Student: How does a binder grip a site that mixes an exposed strand edge with a helix rich in polar side chains? Backbone groups need hydrogen-bond partners, and nonpolar surface lies close to charges that are costly to bury. The target is a peptidase from Chloroflexota.

Target sequence: MNNILLVGGGEFREECLAMDSYLLESLKKKHPRVAIIPTAAANQRPEKAAENGVRYFDSLGANANPILILNRDQAEDETYFSNIHEADLIYLTGGDPKHLLETLYQTPFMATITESVSKGATLAGSSAGAMVLGSRMRFKKWMPAIGLISNTAVLPHHENSIPETVLSENQSELQSGIKLIGIDSATGVFLGDNGVKIAGKGKAIFYSRSTYKIIESAS

Starting minibinder, 88 residues: DELQEWIDDILFDVDLHFNDPETANKPIIVAQMLSDYDEAKYFKSEVKKVLKDEGYRAKLRIKKLKGEDGLDKYPVIVKVTGRVGSNR

The two are predicted to dock like this:
Amino acid sequence: MNNILLVGGGEFREECLAMDSYLLESLKKKHPRVAIIPTAAANQRPEKAAENGVRYFDSLGANANPILILNRDQAEDETYFSNIHEADLIYLTGGDPKHLLETLYQTPFMATITESVSKGATLAGSSAGAMVLGSRMRFKKWMPAIGLISNTAVLPHHENSIPETVLSENQSELQSGIKLIGIDSATGVFLGDNGVKIAGKGKAIFYSRSTYKIIESAS
Amino acid sequence: DELQEWIDDILFDVDLHFNDPETANKPIIVAQMLSDYDEAKYFKSEVKKVLKDEGYRAKLRIKKLKGEDGLDKYPVIVKVTGRVGSNR
Repeated sequence: MNNILLVGGGEFREECLAMDSYLLESLKKKHPRVAIIPTAAANQRPEKAAENGVRYFDSLGANANPILILNRDQAEDETYFSNIHEADLIYLTGGDPKHLLETLYQTPFMATITESVSKGATLAGSSAGAMVLGSRMRFKKWMPAIGLISNTAVLPHHENSIPETVLSENQSELQSGIKLIGIDSATGVFLGDNGVKIAGKGKAIFYSRSTYKIIESAS
Repeated sequence: DELQEWIDDILFDVDLHFNDPETANKPIIVAQMLSDYDEAKYFKSEVKKVLKDEGYRAKLRIKKLKGEDGLDKYPVIVKVTGRVGSNR
């Protein structure tokens, strides 16, 4: 069973409580272990980003810890991986999606994350952290991403987008078979073997070829 | 028959949405972008008829915008708010 949560942005804030309560309940642990990975924030305040996530998830009854993988050399060195294999939830914060991709792509750290997910951990990514999990991503231009989710690209912070314009401006990518998932801030798209669920503050928009579908969060 | 496939897809999504208790109390919005205005008008009329026949309350509209190729496109936007007379 593979469990992936794509968050549109705004992580670790009060607006995310409904989404993250659903997330934590889905882990089926009294005090789930959470690894906060601030790689995307490496050139900003990565320790602050991680501490915000730790305080936030601890306040919800989790057992959260940072894993400070901030560059590719660290992602290639197992001494920096901490006890990531023990995490019930692995959380990639937002920030710079290109730096995040370049740090994690084809590294032992990313392989360890993938293995943990295949063994039942949940992988969450917010904004940049969601974008990199697709097969493609757009950051200034279209580029390959990590490819954990086939034929998919994530468009974060989607609350002000006009979906028919997104269709018309991305026809080439959509006609090639790529699906787009636009996700509002403080909103999550849960992907798993049991299907797709939307939770949180806003909505998600699923784009395919020449169509779109808007799904509001259930909570 | 592409038009019929698109209508069937919309109805499938609408049925799925209103048969799920977690989503049934909220509207669903779906759209299909067409390249010809007269085709878009016909599609809109047929979708409205099918949704009405299935007991759904729906509002539909056509927008006009430019595609990547610079040509006019006509998204037909369908908002379904519920079933007429009942919900579960």

Tutor: All structures and outcomes here are computed predictions, untested by experiment. The binder's first strand pairs with the target strand around Tyr212 and Ile214, while its second and third strands meet the target helix at Glu164. Residues we discuss above 160 are the target's, and those up to 88 are the binder's. Each trial starts from the parent sequence, the best design so far, and its changes carry forward only if they improve on it.

Student: Trial 1 puts phenylalanine in place of Pro75, which rests against Glu164 from the third strand. What happens?

Tutor: Computed binding goes up sharply, and this becomes the parent sequence. Phe75 touches both Glu164 and Leu167, although the binder loses backbone hydrogen bonds to Ser168. The ring probably covers nonpolar surface beyond proline's reach.

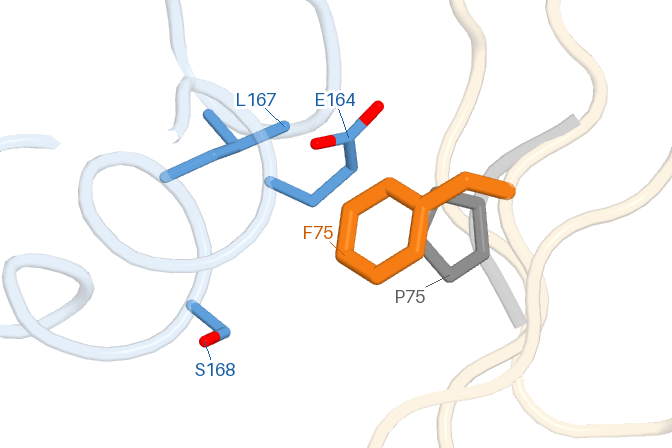
Phenylalanine (orange) in place of Pro75 (gray), with target Glu164, Leu167 and Ser168 in blue. In every panel, a dashed line is a polar contact in that particular model; some don't hold up in repeat predictions, and the text doesn't count them.

Student: Trial 2 combines tyrosine in place of Ile29, phenylalanine in place of Val30 and lysine in place of Glu68. On the first strand, Ile29 pairs with Ile214 and Val30 touches Lys213; loop residue Glu68 lies against Glu169.

Tutor: Together they are predicted to stabilize the complex greatly, and all three join the parent sequence. Each position keeps its partner, while Trp6 and Gln32 gain contact with Thr211. Adding ring surface and removing repulsion between two glutamates may both help, but the credit cannot be divided.

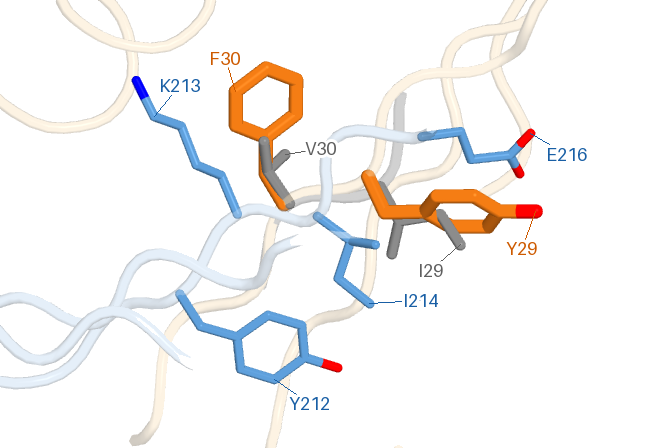
Tyrosine and phenylalanine in place of Ile29 and Val30, with target Lys213 and Ile214.

Student: Trial 3 has valine in place of Ile28, phenylalanine in place of Leu65 and tyrosine in place of Phe75. Ile28 grazes Ile214 and Ile215, second-strand Leu65 meets Glu164, and Phe75 covers Glu164 and Leu167.

Tutor: Computed binding goes down steeply. Tyr75 hydrogen-bonds to the Glu164 backbone and Phe65 reaches Ile162, but Lys63 loses its salt bridge to Glu164. The added bulk may crowd that lysine out, though no single change can be blamed.

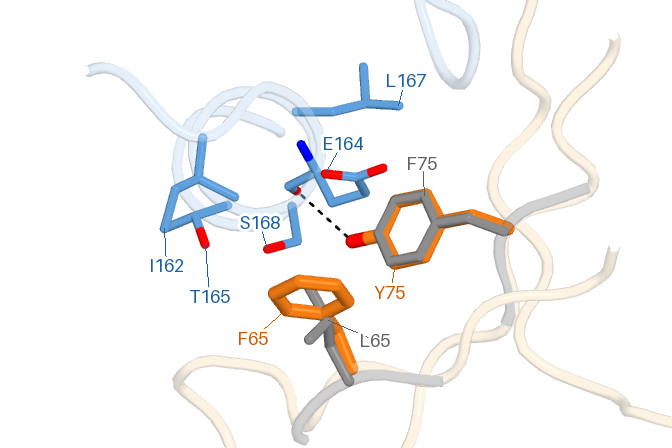
Tyrosine and phenylalanine in place of Phe75 and Leu65, with target Ile162, Glu164 and Leu167.

Student: What about trial 4, tryptophan in place of Phe30, which lies against Lys213?

Tutor: It is predicted to destabilize the complex. Trp30 keeps Lys213 and reaches Thr211, but Trp6 and Gln32 lose that threonine. The larger ring seems to displace its neighbours.

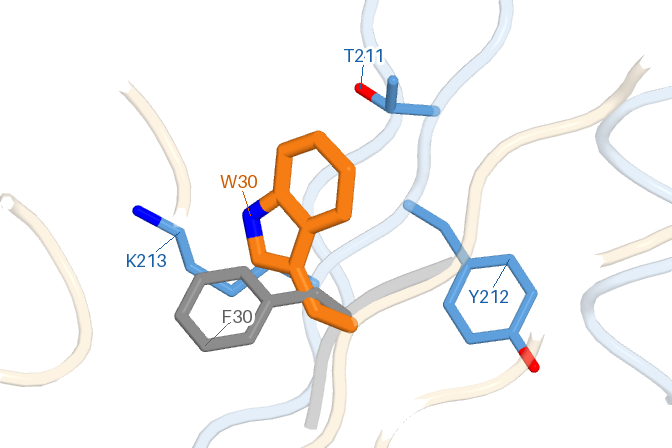
Tryptophan in place of Phe30, with target Thr211, Tyr212 and Lys213.

Student: Trial 5 puts methionine in place of Phe75, the ring over Glu164 and Leu167.

Tutor: Computed binding goes down a long way. Met75 touches the same residues, so the contacts alone don't explain it. Perhaps a flexible chain covers this patch less well than a rigid, flat ring.

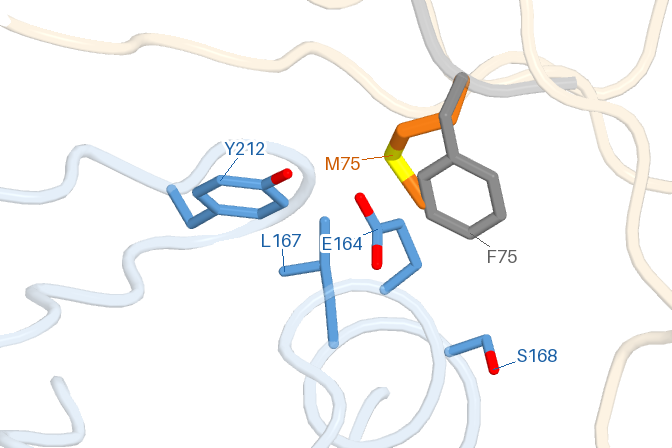
Methionine in place of Phe75, with target Glu164 and Leu167.

Student: And trial 6, asparagine in place of Pro27, a loop residue resting on Glu216?

Tutor: Computed binding is essentially unchanged, and the parent sequence keeps proline. Asn27 only brushes Glu216, suggesting that this contact contributes little.

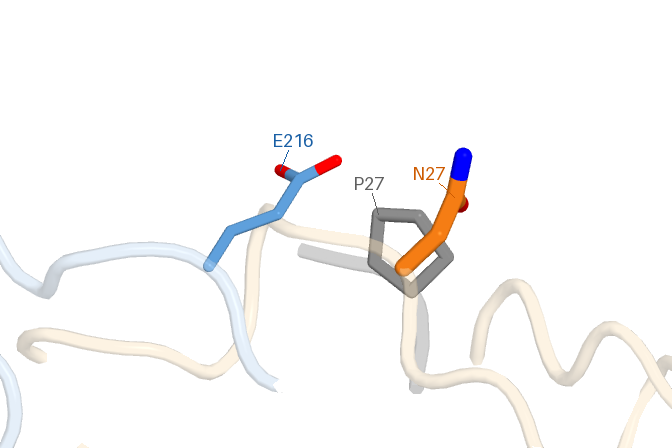
Asparagine in place of Pro27, beside target Glu216.

Student: Trial 7 puts tyrosine in place of Ala31, which sits against Tyr212 and hydrogen-bonds with it, backbone to backbone.

Tutor: That is predicted to destabilize the complex severely. The binder can no longer be placed reliably, so its new contacts are unknown. The paired strands may leave too little room here for a large side chain.

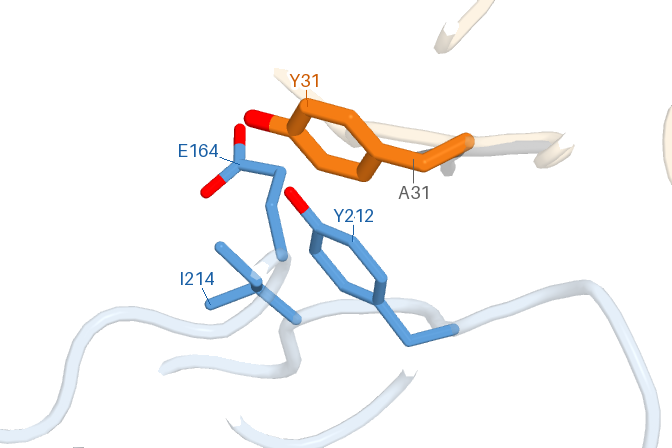
Tyrosine in place of Ala31, with target Glu164, Tyr212 and Ile214.

Student: In trial 8 there is tyrosine in place of Lys68, the loop's contact with Glu169.

Tutor: Computed binding goes down. Tyr68 still touches Glu169, leaving no clear explanation in the contacts. An aromatic ring may be a poor match for this polar spot.

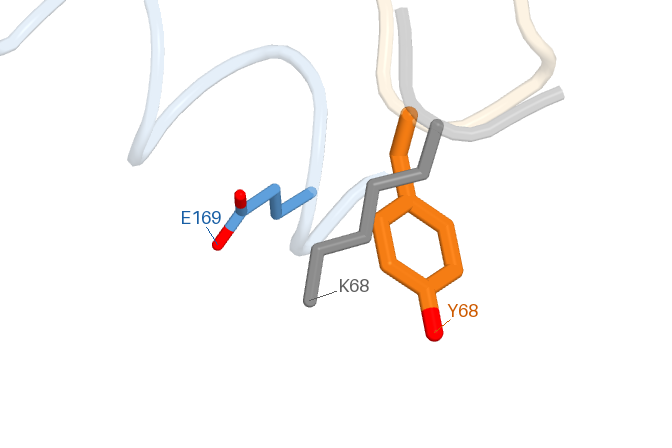
Tyrosine in place of Lys68, beside target Glu169.

Student: How does trial 9 fare, with tyrosine in place of Trp6, which reaches Thr211 from the binder's first helix?

Tutor: The change is predicted to destabilize the complex. Tyr6 still meets Thr211, but Gln32 no longer does. Tryptophan's broader ring may hold this small cluster together better.

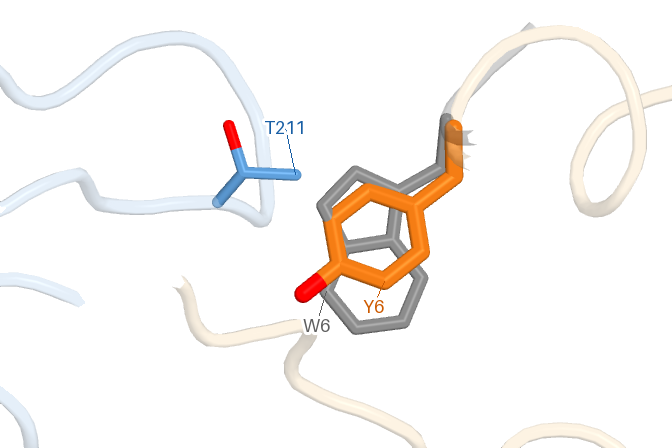
Tyrosine in place of Trp6, beside target Thr211.

Student: Trial 10 brings valine in place of Tyr29, methionine in place of Ala31 and histidine in place of Lys68. The old residues meet Ile214, Tyr212 and Glu169, respectively.

Tutor: Computed binding goes down sharply, and no dependable arrangement of the two chains emerges. Crowding at position 31 would agree with trial 7, but the other changes could contribute.

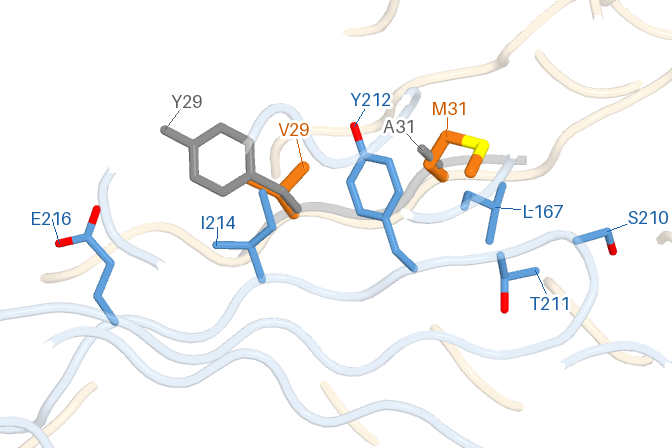
Methionine and valine in place of Ala31 and Tyr29, with target Tyr212 and Ile214.

Student: Trial 11 has arginine in place of Lys26, arginine in place of Tyr29 and alanine in place of Phe75. Loop residue Lys26 skims the target's tail, Tyr29 pairs with Ile214, and Phe75 covers Glu164 and Leu167.

Tutor: The set is predicted to destabilize the complex greatly. Arg26 hydrogen-bonds to the Ser217 backbone and Arg29 keeps the strand pairing, but Ala75 loses Leu167 and scarcely reaches Glu164. Binder Met33 also leaves Ser168 and Gln171. The losses along the helix plausibly outweigh the gain at the tail.

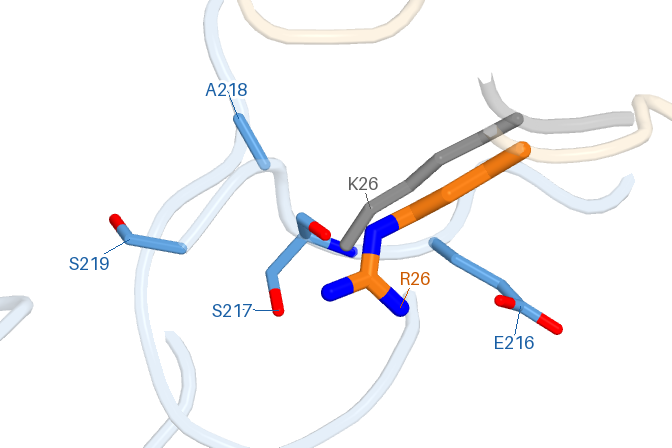
Arginine in place of Lys26, with target Glu216, Ser217 and Ser219.

Student: Trial 12 puts valine in place of Phe30, glutamate in place of Lys68 and asparagine in place of Leu71. Phe30 touches Lys213 and Lys68 touches Glu169, while third-strand Leu71 has no lasting target partner.

Tutor: Computed binding goes down heavily. Positions 30 and 68 keep their partners and Asn71 finds none, while Trp6 and Gln32 lose Thr211. Two changes from trial 2 are reversed here, which may account for it, though Asn71 could also affect the binder's own fold.

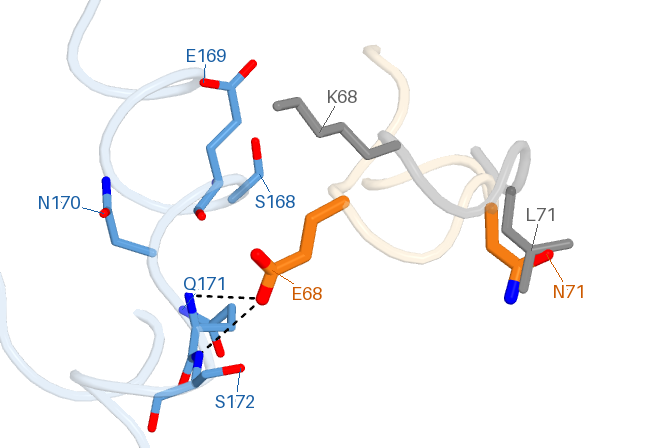
Glutamate and asparagine in place of Lys68 and Leu71, with the old binder overlaid on the new pose near target Glu169.

Student: What follows in trial 13 from serine in place of Phe75, the partner of Glu164 and Leu167?

Tutor: Serine is predicted to destabilize the complex by a wide margin. It hydrogen-bonds to Glu164 but misses Leu167, and Met33 loses Gln171. A hydrogen bond that competes with water probably cannot repay the lost nonpolar contact.

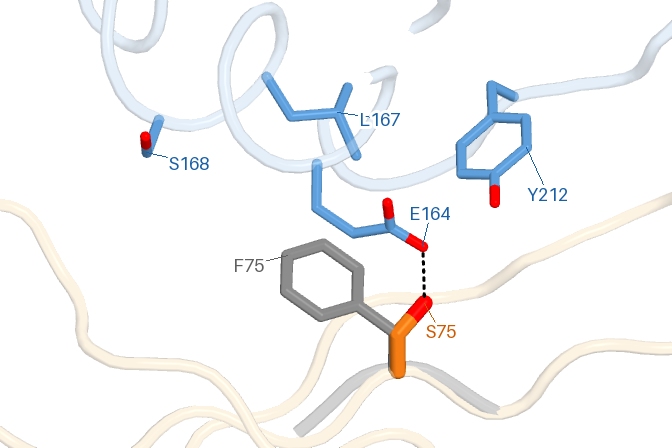
Serine in place of Phe75, with target Glu164 and Leu167.

Student: Trial 14 combines valine in place of Phe30, lysine in place of Gln32 and proline in place of Phe75. Phe30 meets Lys213, first-strand Gln32 touches Thr211 and hydrogen-bonds to the Ser210 backbone, and Phe75 covers Glu164 and Leu167.

Tutor: Computed binding goes down steeply. Lys32 still engages Ser210 and Thr211, and Val30 keeps Lys213, but Pro75 misses Leu167 and Trp6 leaves Thr211. Losing both rings is a likely cause, with the lysine's share unresolved.

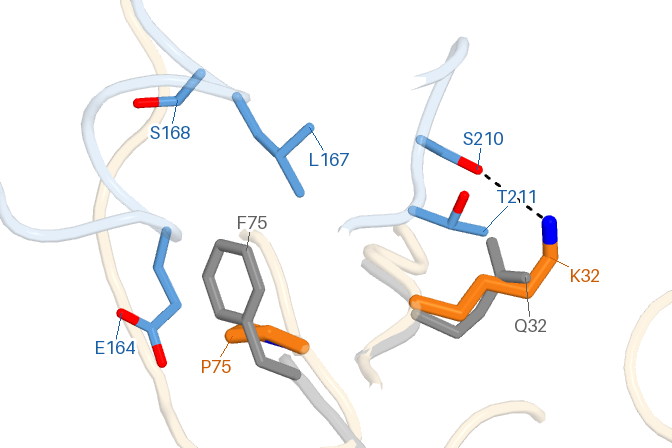
Lysine and proline in place of Gln32 and Phe75, with target Glu164, Leu167, Ser210 and Thr211.

Student: Trial 15 puts serine in place of Lys68, which lies against Glu169.

Tutor: Computed binding holds about level, and lysine stays in the parent sequence. Ser68 makes no persistent target contact, so a positive charge here appears dispensable. Any benefit from this position in trial 2 may have come from removing the acid.

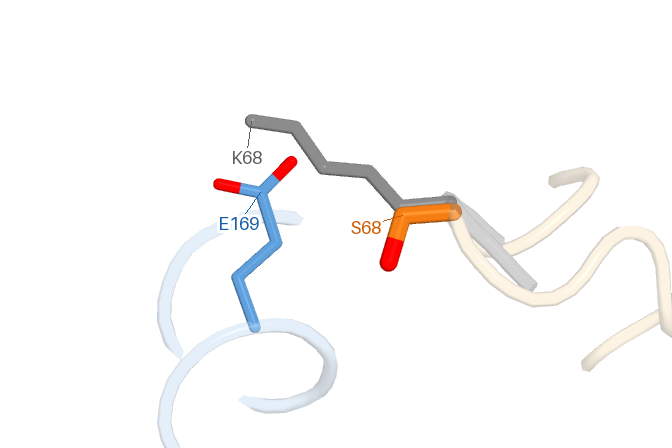
Serine in place of Lys68, beside target Glu169.

Student: And trial 16, asparagine in place of Phe30, the ring against Lys213?

Tutor: This is predicted to destabilize the complex strongly. Asn30 only grazes Tyr212 and Lys213, and Trp6 loses Thr211. A short polar amide is probably a poor substitute for a ring lying along lysine's hydrocarbon stem.

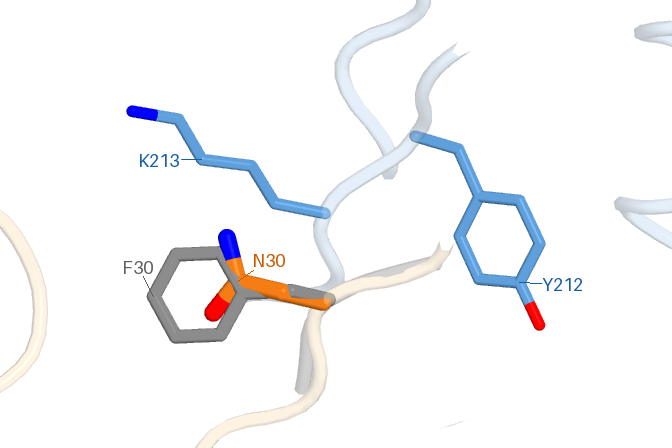
Asparagine in place of Phe30, with target Tyr212 and Lys213.

Student: Trial 17 has glutamine in place of Glu22, histidine in place of Lys26 and glutamine in place of Phe75. Loop residue Glu22 forms a salt bridge with Lys197, Lys26 skims the tail, and Phe75 covers Glu164 and Leu167.

Tutor: Computed binding goes down drastically, with the binder's placement too uncertain to read contacts from. Removing both a charge pair and the ring could explain it, but their effects cannot be separated.

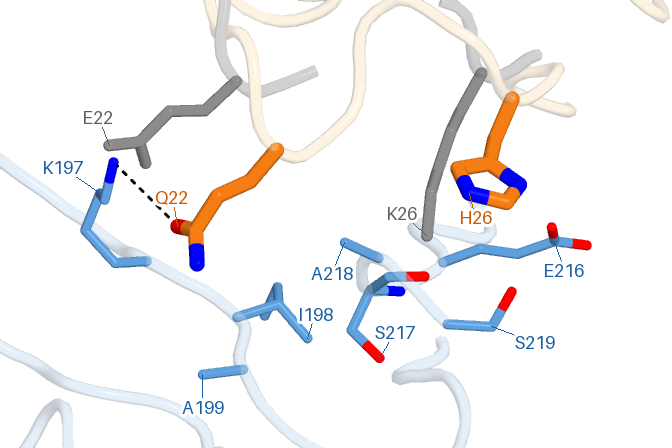
Histidine and glutamine in place of Lys26 and Glu22, with target Lys197, Glu216 and Ser217.

Student: Trial 18 brings arginine in place of Gln32, aspartate in place of Lys68 and glutamate in place of Phe75. Gln32 meets Ser210 and Thr211, Lys68 meets Glu169, and Phe75 meets Glu164 and Leu167.

Tutor: These changes are predicted to destabilize the complex severely, and no trustworthy binding geometry results. Two new acids facing an acidic helix would be expected to repel it, on top of the ring's loss, though that remains an inference.

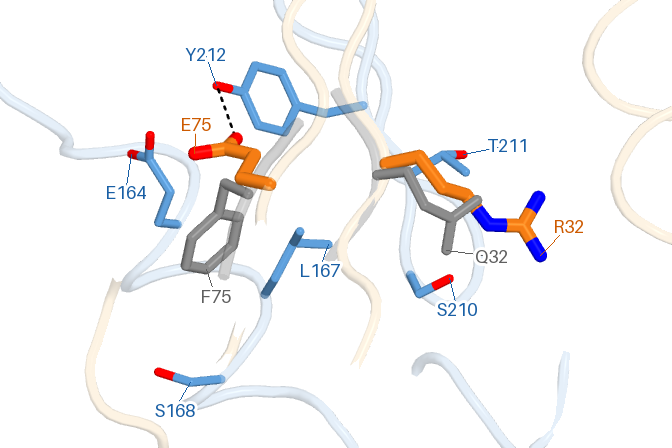
Glutamate and arginine in place of Phe75 and Gln32, with target Glu164, Leu167, Ser210 and Thr211.

Student: Which design comes out best overall?

Tutor: The one from trial 2, carrying Tyr29, Phe30, Lys68 and Phe75. Its computed binding is far above that of the starting design, and its interface is predicted with confidence.

Final sequence: DELQEWIDDILFDVDLHFNDPETANKPIYFAQMLSDYDEAKYFKSEVKKVLKDEGYRAKLRIKKLKGKDGLDKYFVIVKVTGRVGSNR

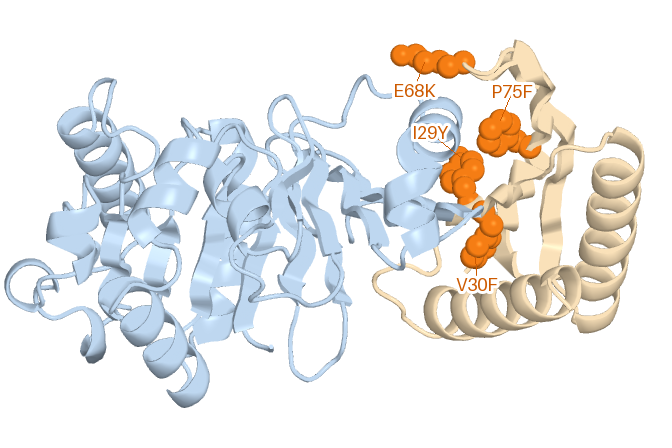
The whole final complex, with the target pale blue, the binder pale orange and side chains that differ from the start as orange spheres.

Student: So what does this target want from a binder?

Tutor: The predictions favor a paired strand with well-fitted rings around it. The backbones of binder Tyr29, Ala31 and Met33 hydrogen-bond to target Ile214, Tyr212 and Ser210, and position 31 seems to need a small side chain. The clearest preference is phenylalanine at 75, over Glu164 and Leu167, where proline, methionine and serine each fall far short. Against Lys213, phenylalanine at 30 beats both tryptophan and asparagine, while beside Thr211, tryptophan at 6 beats tyrosine.

Complementary charges surround these contacts: binder Asp13 with Lys213, Asp20 and Glu22 with Lys197, and Lys63 with Glu164, although no trial isolates their worth. The loops allow some freedom, accepting asparagine at 27 and serine at 68. The predictions argue against bulk at 31, tyrosine at 68, trading the rings at 30 or 75 for small polar groups and, less certainly, acids facing the target's helix.